# Fitting a nanobody to a DUF4274 protein

Near the C-terminal end of our target, a DUF4274 domain-containing protein from Bacillales, a helix presents a phenylalanine ring. Our starting binder, a 113-residue nanobody, surrounds that ring with side chains from its framework and from its binding loops, the CDRs. Nothing here has been measured: the structures and the effects on binding are all a model's predictions.

The target sequence, which may be one domain of the protein: MIYFANDDHKRNFGRLIERFPEAYSNGEYLSACYLAAYPGIYKCFTLVEQEHGPFDWFIRSLDETAADETAALTGQTWRLAELAVNLWNGRPVNLADGIDVWDEVIFQTALQAICLRRSPSLVFTAADEAVCSDEKSCSA

The starting nanobody: QVQLQESGGGLVQAGGSLRLSCAASGNTDLLYVMGWYRQAPGKEREFVAAIGYRGSTKYADSVKGRFTISRDNAKNTVYLQMNSLKPEDTAVYYCASIFSDYWGQGTQVTVSS

Modelled complex:
Amino acid sequence: MIYFANDDHKRNFGRLIERFPEAYSNGEYLSACYLAAYPGIYKCFTLVEQEHGPFDWFIRSLDETAADETAALTGQTWRLAELAVNLWNGRPVNLADGIDVWDEVIFQTALQAICLRRSPSLVFTAADEAVCSDEKSCSA
Amino acid sequence: QVQLQESGGGLVQAGGSLRLSCAASGNTDLLYVMGWYRQAPGKEREFVAAIGYRGSTKYADSVKGRFTISRDNAKNTVYLQMNSLKPEDTAVYYCASIFSDYWGQGTQVTVSS
């Protein structure tokens, strides 16, 4: 099983994949849906308003003057959203800044997202496994 | 909590069809993405098919075009229609909540040559 922060994270992820079913077969969508589902991020946006991807609201705020949609982000969740956009479209992220501030739950969430981006089939893993269950997947 | 119960397994000849059912009960709020896994003797449990609450689907390559997953949300039931069955489809089939740790007890499907 892949890591989830809590039951709300799982529930939100199901909703996001339903909105963006490309996630079933596309690692960019899958990692983005997984991170947008984190409760501290999910509360920032209205899912039905996201037309192209789960982070349209955040990308818009990065390209324009700050929007109300980012007001609920913290230092930790802001860095998590930056990671999500990197995994989505390759926009540069300073990973060390995230690592320096993330608590254990958010750190494990970030690691899981990276592993899903690399190996999307992990989402269907039936065995009880750690966040990155295949170290070769993380290193290759 | 959630309980999942499979039914509809059995013995069938190659080329035949079966329809599996998975009835869910309890706190179904966590049952957005449901699916089927299978385990043949001496092998690891493998993914077969998944379905989202509003009907989006994913299939393993080995079953595409032969198997169809569906759901009836009013009955909290997920179905797997298995056509053109092959001996290599022989396994115990498990219903699961894909992102949660809820599993059915399994139903045996045996395809004879």
């Amino acid at each position: 099983m892949i890591y989830f922060a809590n039951d709300d994270h799982k529930r939100n992820f199901g909703r996001l994949i339903e909105r963006f079913p490309e996630a079933y077969s596309n690692g960019e969508y899958l990692s983005a849906c997984y991170l947008a589902a984190y409760p501290g991020i999910y509360k920032c946006f209205t899912l039905v308003e996201q037309e192209h991807g789960p982070f349209d609201w955040f990308i818009r705020s990065l390209d324009e003057t700050a929007a109300d949609e980012t007001a609920a982000l913290t230092g930790q969740t802001w860095r998590l959203a930056e990671l999500a956009v990197n995994l989505w479209n390759g926009r540069p992220v300073n990973l060390a800044d995230g690592i320096d501030v993330w608590d254990e739950v958010i750190f494990q969430t970030a690691l899981q997202a990276i592993c899903l981006r690399r190996s999307p089939s992990l989402v269907f893993t039936a065995a009880d496994e750690a966040v990155c269950s295949d170290e070769k997947s993380c290193s290759a | 909590q959630v309980q999942l119960q499979e039914s509809g397994g059995g013995l069938v000849q190659a080329g035949g069809s079966l329809r599996l059912s998975c009835a869910a009960s309890g706190n179904t709020d966590l049952l957005y993405v449901m699916g089927w896994y299978r385990q043949a003797p001496g092998k690891e449990r493998e993914f077969v098919a998944a379905i989202g609450y509003r009907g989006s689907t994913k299939y393993a390559d080995s079953v595409k075009g032969r198997f169809t997953i569906s759901r009836d949300n009013a009955k909290n039931t997920v179905y797997l229609q298995m056509n053109s069955l092959k001996p290599e489809d022989t396994a115990v089939y498990y219903c699961a909540s894909i992102f949660s740790d809820y599993w059915g007890q399994g139903t045996q499907v045996t395809v004879s040559s």

Numbering runs sequentially along each chain rather than following an antibody scheme. The ring is the target's Phe124, contacted by the binder's Tyr37, Phe47, Lys58 and Ile98. Elsewhere on the target, CDR1 lies against Arg11, CDR2 meets Glu18 and Tyr24, and CDR3 reaches Phe4 and Phe13.

In each round, a script edits the parent sequence, meaning the best nanobody so far.

## The CDR3 phenylalanine and the other loops

Does methionine in place of Phe99 reduce the binder's affinity for the target? Yes, the prediction is that it does. In the parent sequence, this CDR3 ring rests on a hydrophobic patch formed by the target's Phe4, Phe13, Ile17 and Val123. With methionine, the model finds no reliable binding arrangement. Methionine is also hydrophobic, so the patch may need the broad, rigid shape of a ring.

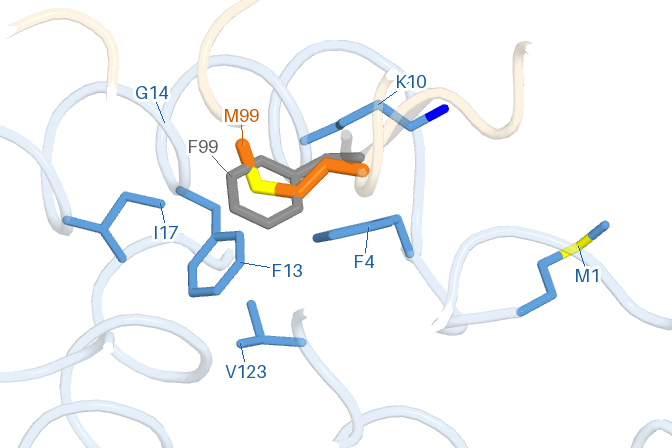
Methionine (orange) in place of Phe99 (gray), with target residues including Phe4, Phe13 and Ile17 in blue. Here and below, any dashes link polar atoms that lie close in one sampled model; only those that persist from model to model count as bonds in the text.

Is a nanobody with leucine in place of Ile51 and valine in place of Phe99 stronger, weaker or unchanged? Weaker, the model says, and its position on the target becomes uncertain. Ile51 in CDR2 only grazes the target's Tyr24. It is tempting to blame valine, which is probably too short to cover the hydrophobic patch, but the edits cannot be separated.

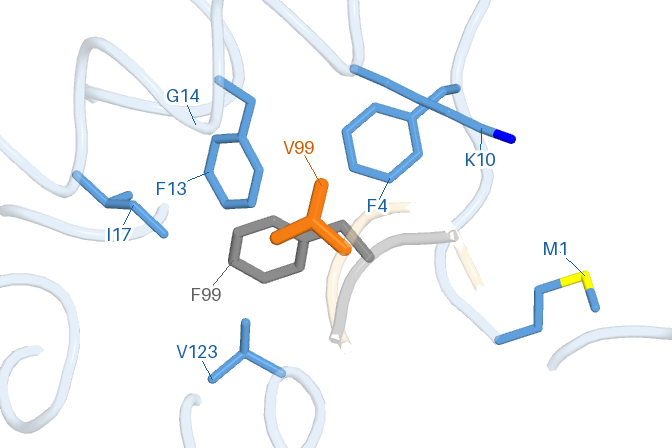
Valine in place of Phe99, near the target's Phe4, Phe13, Ile17 and Val123.

What are glycine in place of Ser56 and tyrosine in place of Phe99 likely to do to binding? They are predicted to diminish it, and no convincing complex emerges. Glycine removes a CDR2 side chain that leans on the target's Tyr24, while tyrosine brings a polar hydroxyl to the hydrophobic patch. Either could be costly.

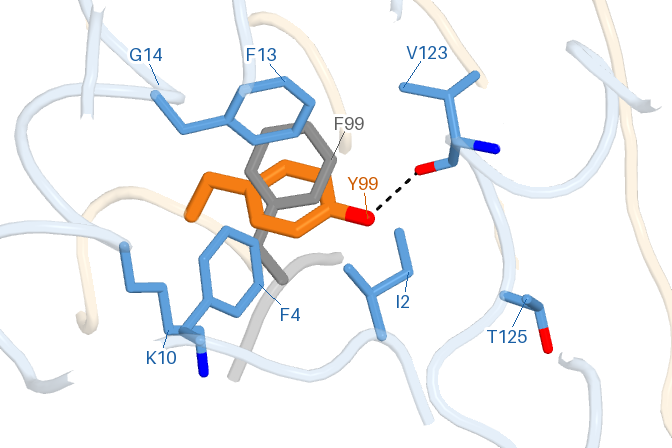
Tyrosine in place of Phe99, with the target's Phe4, Phe13 and Val123.

How do alanine in place of Gly52 and alanine in place of Thr57 rate? Most likely harmful, according to the model, which cannot dock this variant with confidence. In the parent sequence's CDR2, the Gly52 backbone hydrogen-bonds to the target's Tyr24, and Thr57 just brushes that residue. Even a methyl group might crowd position 52, though the lost threonine could also matter.

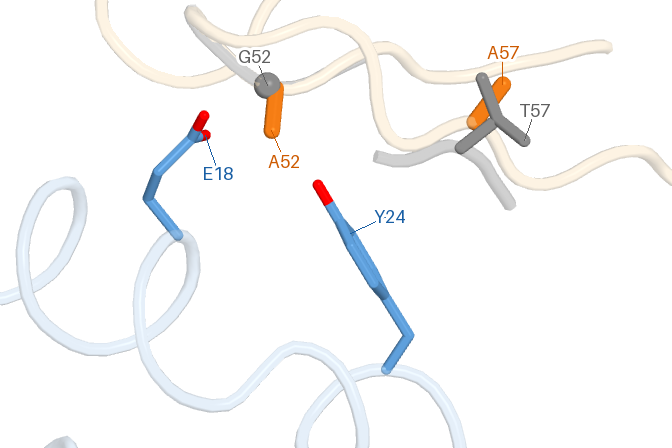
Alanines in place of Gly52 and Thr57, beside the target's Glu18 and Tyr24.

Do proline in place of Ser56 and leucine in place of Phe99 reduce affinity? Yes, predicted affinity falls, leaving no trustworthy structure to inspect. Proline may constrain CDR2 where serine meets the target's Tyr24, and leucine lacks the flat face that phenylalanine offers the hydrophobic patch.

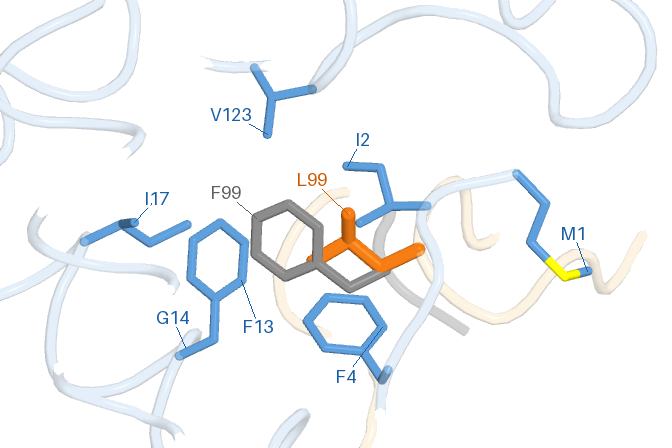
Leucine in place of Phe99, among the target's Phe4, Phe13, Ile17 and Val123.

Where do tyrosine in place of Leu30 and threonine in place of Phe99 belong: stronger binder, weaker binder or no change? Weaker binder, by prediction, with no settled placement on the target. Tyrosine adds bulk where CDR1 meets the target's Arg11, and threonine is small and polar for a hydrophobic patch. Both are plausible causes. The starting nanobody remains the parent sequence.

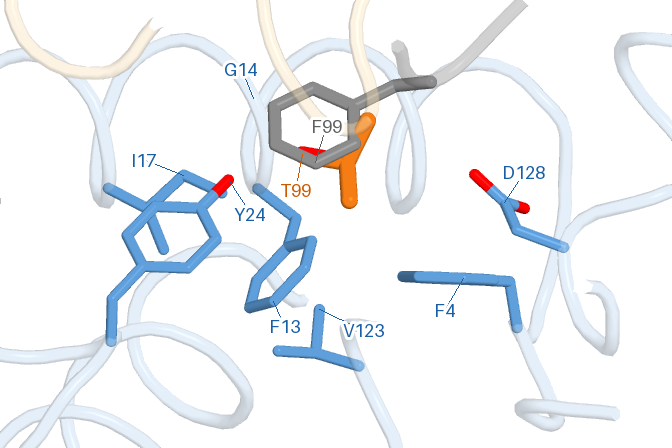
Threonine in place of Phe99, shown with the target's Phe4, Phe13, Ile17 and Val123.

## CDR2 beside the target's Glu18 and Tyr24

What is glutamate in place of Arg54 likely to do to binding? Enhance it, the model predicts, and the edit joins the parent sequence. Like arginine, glutamate lies against the target's Glu18 and hydrogen-bonds to it through the backbone. The binder's Ser56 now adds backbone and side-chain hydrogen bonds to Glu18, and its Asp101 reaches the target's Met1.

Charge alone would argue against putting one glutamate beside another. Perhaps the loop settles a little differently, and the new bonds outweigh the repulsion.

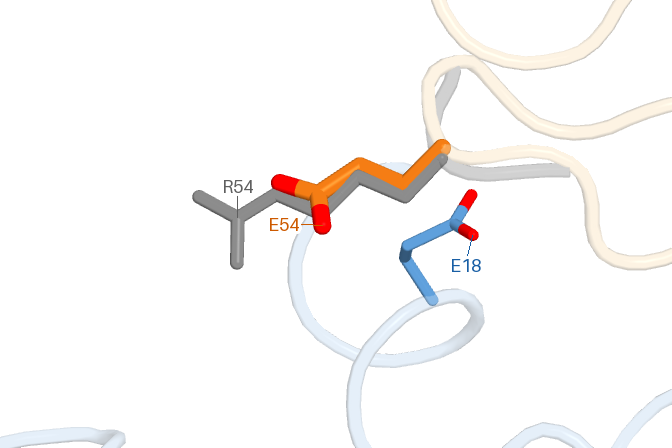
Glutamate in place of Arg54, next to the target's Glu18.

How does arginine in place of Gly52 rate? Very harmful, most likely: predicted binding drops sharply, and the model cannot place the binder reliably. Having no side chain, glycine can bring its backbone close to the target's Tyr24. Arginine probably has no room there, a reading that also fits the earlier round with alanine.

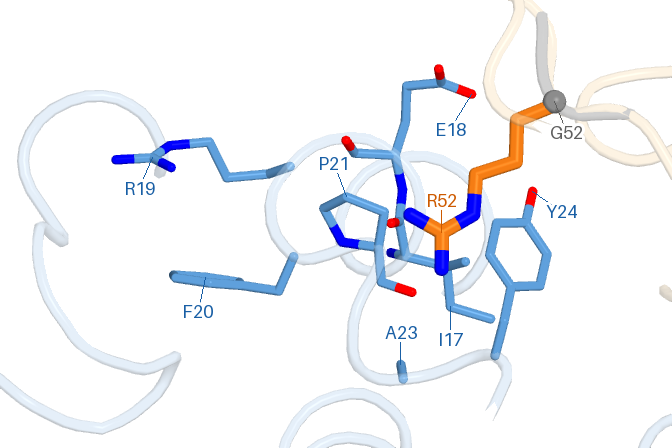
Arginine in place of Gly52, laid onto the earlier design's pose near the target's Ile17, Glu18 and Tyr24.

## Around the loops, from the target's Met1 to Tyr24

Does asparagine in place of Asp101 reduce affinity? No, predicted affinity stays about the same, and the edit is not kept. Both side chains let this CDR3 position touch the target's Met1, suggesting that the negative charge matters little. The binder's Tyr32 picks up contact with the target's Arg11, to no clear benefit.

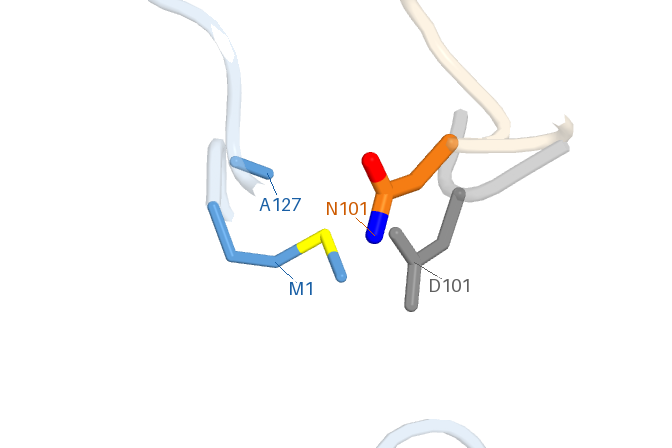
Asparagine in place of Asp101, with the old binder laid onto the new pose by the target's Met1 and Ala127.

Does leucine in place of Tyr32 make a stronger binder, a weaker one or no difference? Essentially no difference is computed, so tyrosine stays. This CDR1 ring lies on the target's Gly14 and Arg15, whereas leucine lies on Arg11 and Gly14. That looks like an even trade along the same helix.

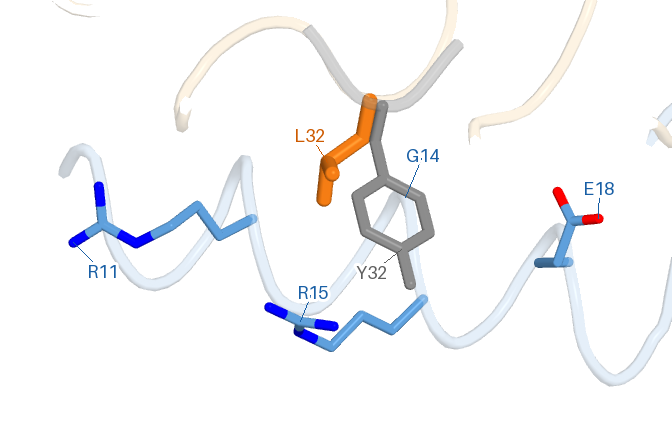
Leucine in place of Tyr32, along the target's Arg11, Gly14 and Arg15.

What is serine in place of Asp101 likely to do? Next to nothing, the model suggests, and the parent sequence is unchanged. Serine gives up the target's Met1 and finds no lasting partner, while the binder's Tyr32 gains contact with the target's Arg11 and a hydrogen bond to Arg15. Either these changes cancel, or the Met1 contact is worth little.

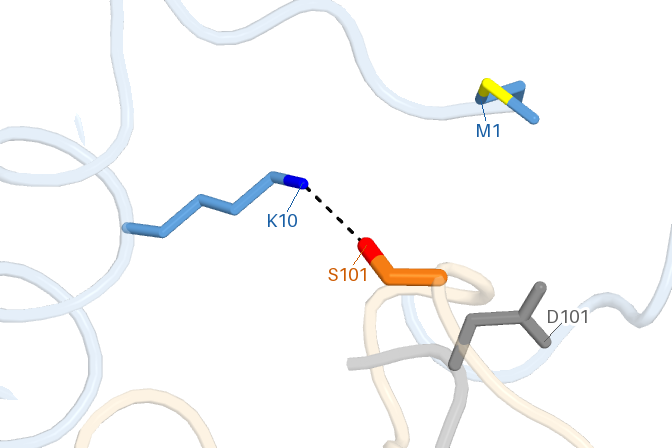
Serine in place of Asp101, with the target's Met1 and Lys10.

How does valine in place of Ser56 rate? Most likely neutral, by prediction, and it is not carried forward. The serine hydroxyl's hydrogen bonds to the target's Glu18 and Tyr24 disappear, as does the packing against Tyr24. Valine does keep the backbone bond to Glu18, and it nestles against Glu18 and Pro21, which may make up the difference.

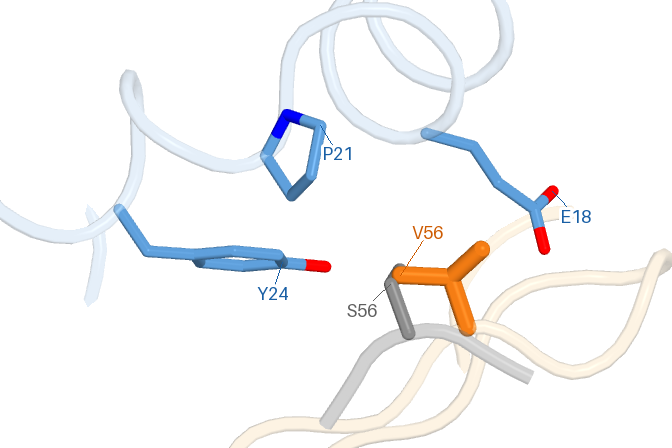
Valine in place of Ser56, near the target's Glu18, Pro21 and Tyr24.

## The target's aromatic pair, Tyr24 and Phe124

Do leucine in place of Val33 and asparagine in place of Asp101 reduce affinity? No, they raise predicted affinity greatly, and both enter the parent sequence. Valine in CDR1 scarcely reaches the target's Gly14 and Tyr24, but the longer leucine sits against Tyr24. Asn101 holds no consistent contact in this structure.

Other contacts shift too. The binder's Ala50 meets the target's Phe124, Ser56 gains a backbone hydrogen bond to the target's Tyr24, and Tyr32 moves from the target's Gly14 to Arg11. Meanwhile, Phe99 lets go of the target's Ile17 and Val123. Since asparagine alone changes little, leucine is the likelier driver, although the two may cooperate.

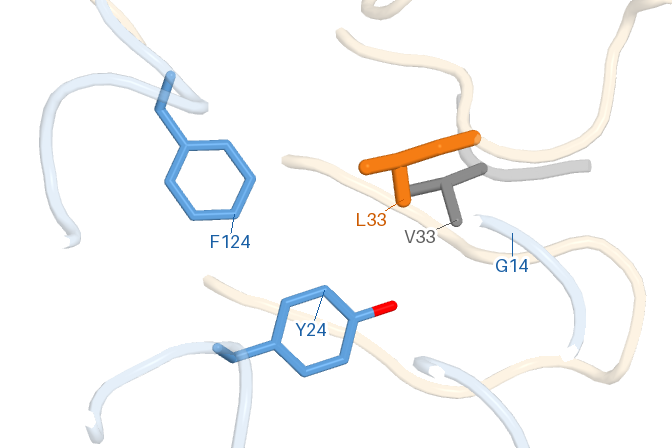
Leucine in place of Val33, with the target's Gly14, Tyr24 and Phe124.

With lysine in place of Ile98, is the binder stronger, weaker or the same? Far weaker in the model, which no longer settles on a complex. Isoleucine in CDR3 presses against the target's Val123 and Phe124. Lysine would bring a charge into those nonpolar surroundings, probably shedding water with little in return.

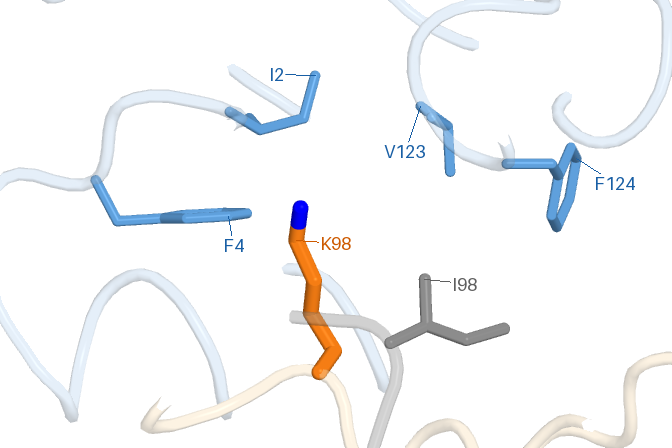
Lysine in place of Ile98, laid onto the earlier design's pose beside the target's Phe4, Val123 and Phe124.

What is phenylalanine in place of Ala50 likely to do to binding? It is expected to diminish it severely. This CDR2 position still touches the target's Phe124, but the binder's Ile98 loses that ring, and Ser56 loses its backbone bond to the target's Tyr24. The larger side chain seems to wedge apart an already snug interface, and alanine stays.

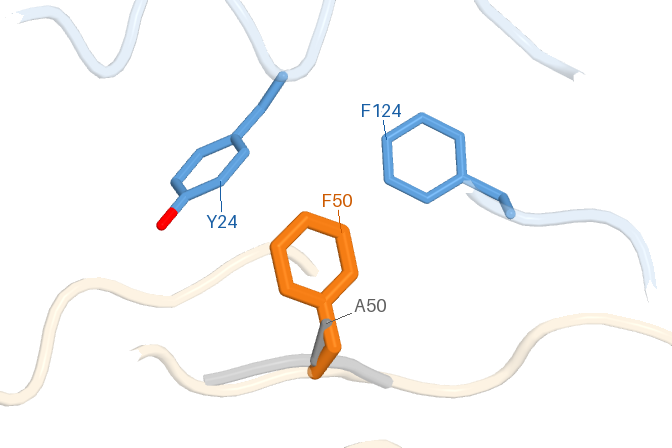
Phenylalanine in place of Ala50, with the target's Tyr24 and Phe124.

## Along the target's helix from Lys10 to Glu18

How does leucine in place of Tyr32 rate in the current parent sequence? Most likely beneficial, the model says, and it is carried forward. Here tyrosine rests only on the target's Arg11, whereas leucine reaches Lys10 as well. Both of those charged residues have long hydrocarbon stems that can suit a leucine.

The same edit is neutral before Leu33 and Asn101 arrive, perhaps because tyrosine has more contact to give up in that setting. An edit's value can depend on its neighbours.

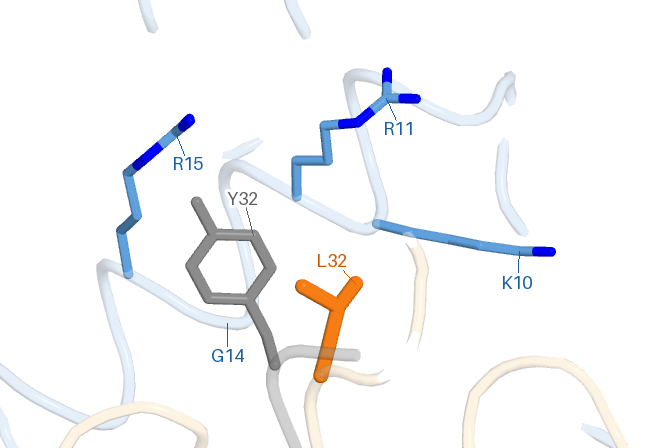
Leucine in place of Tyr32, beside the target's Lys10, Arg11, Gly14 and Arg15.

Does alanine in place of Ser100 reduce affinity? Yes, modelled affinity falls, so serine stays. This CDR3 serine hydrogen-bonds to the target's Lys10, which alanine merely skims. The two side chains differ only by a hydroxyl, making the lost bond the natural explanation.

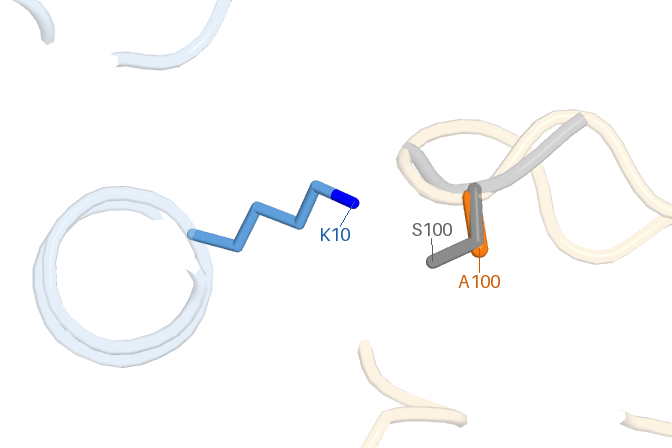
Alanine in place of Ser100, next to the target's Lys10.

Does tyrosine in place of Ser56 give a stronger binder, a weaker binder or no change? A much weaker binder is predicted. Tyrosine still leans on the target's Tyr24, but the hydrogen bonds to Tyr24 and Glu18 are gone, including the backbone bond that valine preserves. The binder's Lys58 also leaves Tyr24, and Leu32 slips from the target's Lys10 to Gly14. The bulky ring probably displaces CDR2, with effects that spread to CDR1.

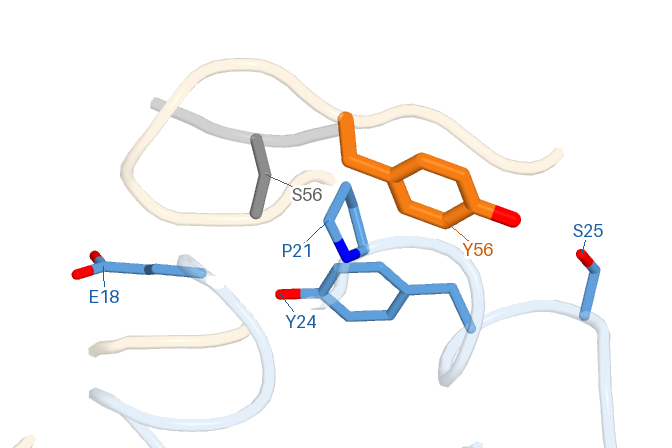
Tyrosine in place of Ser56, among the target's Glu18, Pro21, Tyr24 and Ser25.

## The whole interface

The best design overall has leucine in place of Tyr32, leucine in place of Val33, glutamate in place of Arg54 and asparagine in place of Asp101. It is predicted to bind far better than the starting nanobody, and its interface is modelled with confidence.

Its sequence: QVQLQESGGGLVQAGGSLRLSCAASGNTDLLLLMGWYRQAPGKEREFVAAIGYEGSTKYADSVKGRFTISRDNAKNTVYLQMNSLKPEDTAVYYCASIFSNYWGQGTQVTVSS

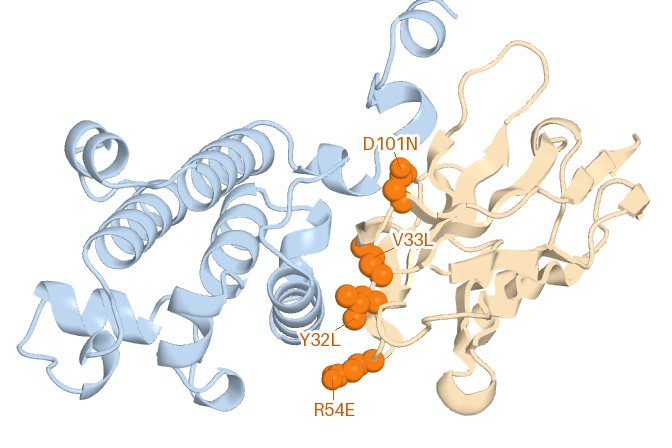
The final complex, with the target in pale blue, the binder in pale orange and the side chains that differ from the start as orange spheres.

Around the target's Phe124, the predictions favor a close, largely nonpolar fit. The binder's aromatic framework residues Tyr37 and Phe47 contribute contacts, though no round tests them. Position 98 suits a hydrophobic isoleucine, and position 50 a small alanine. Against the target's Phe4 and Phe13, the binder does best with Phe99: every variant without it fares worse, although only methionine is tried alone.

At the target's Tyr24 and Glu18, the model prefers a binder with glycine at 52, a compact serine or valine at 56, and apparently the reach of leucine at 33. Glutamate beats arginine at 54 despite the nearby like charge, so CDR2's backbone hydrogen bonds seem a better guide than charge pairing. By the target's Lys10 and Arg11, it favors a hydrogen-bonding serine at 100 and, once Leu33 and Asn101 are present, leucine at 32. Position 101 tolerates several small polar residues.

What the predictions warn against most strongly is a charge like lysine's at binder position 98 and bulky side chains at 50, 52 and 56.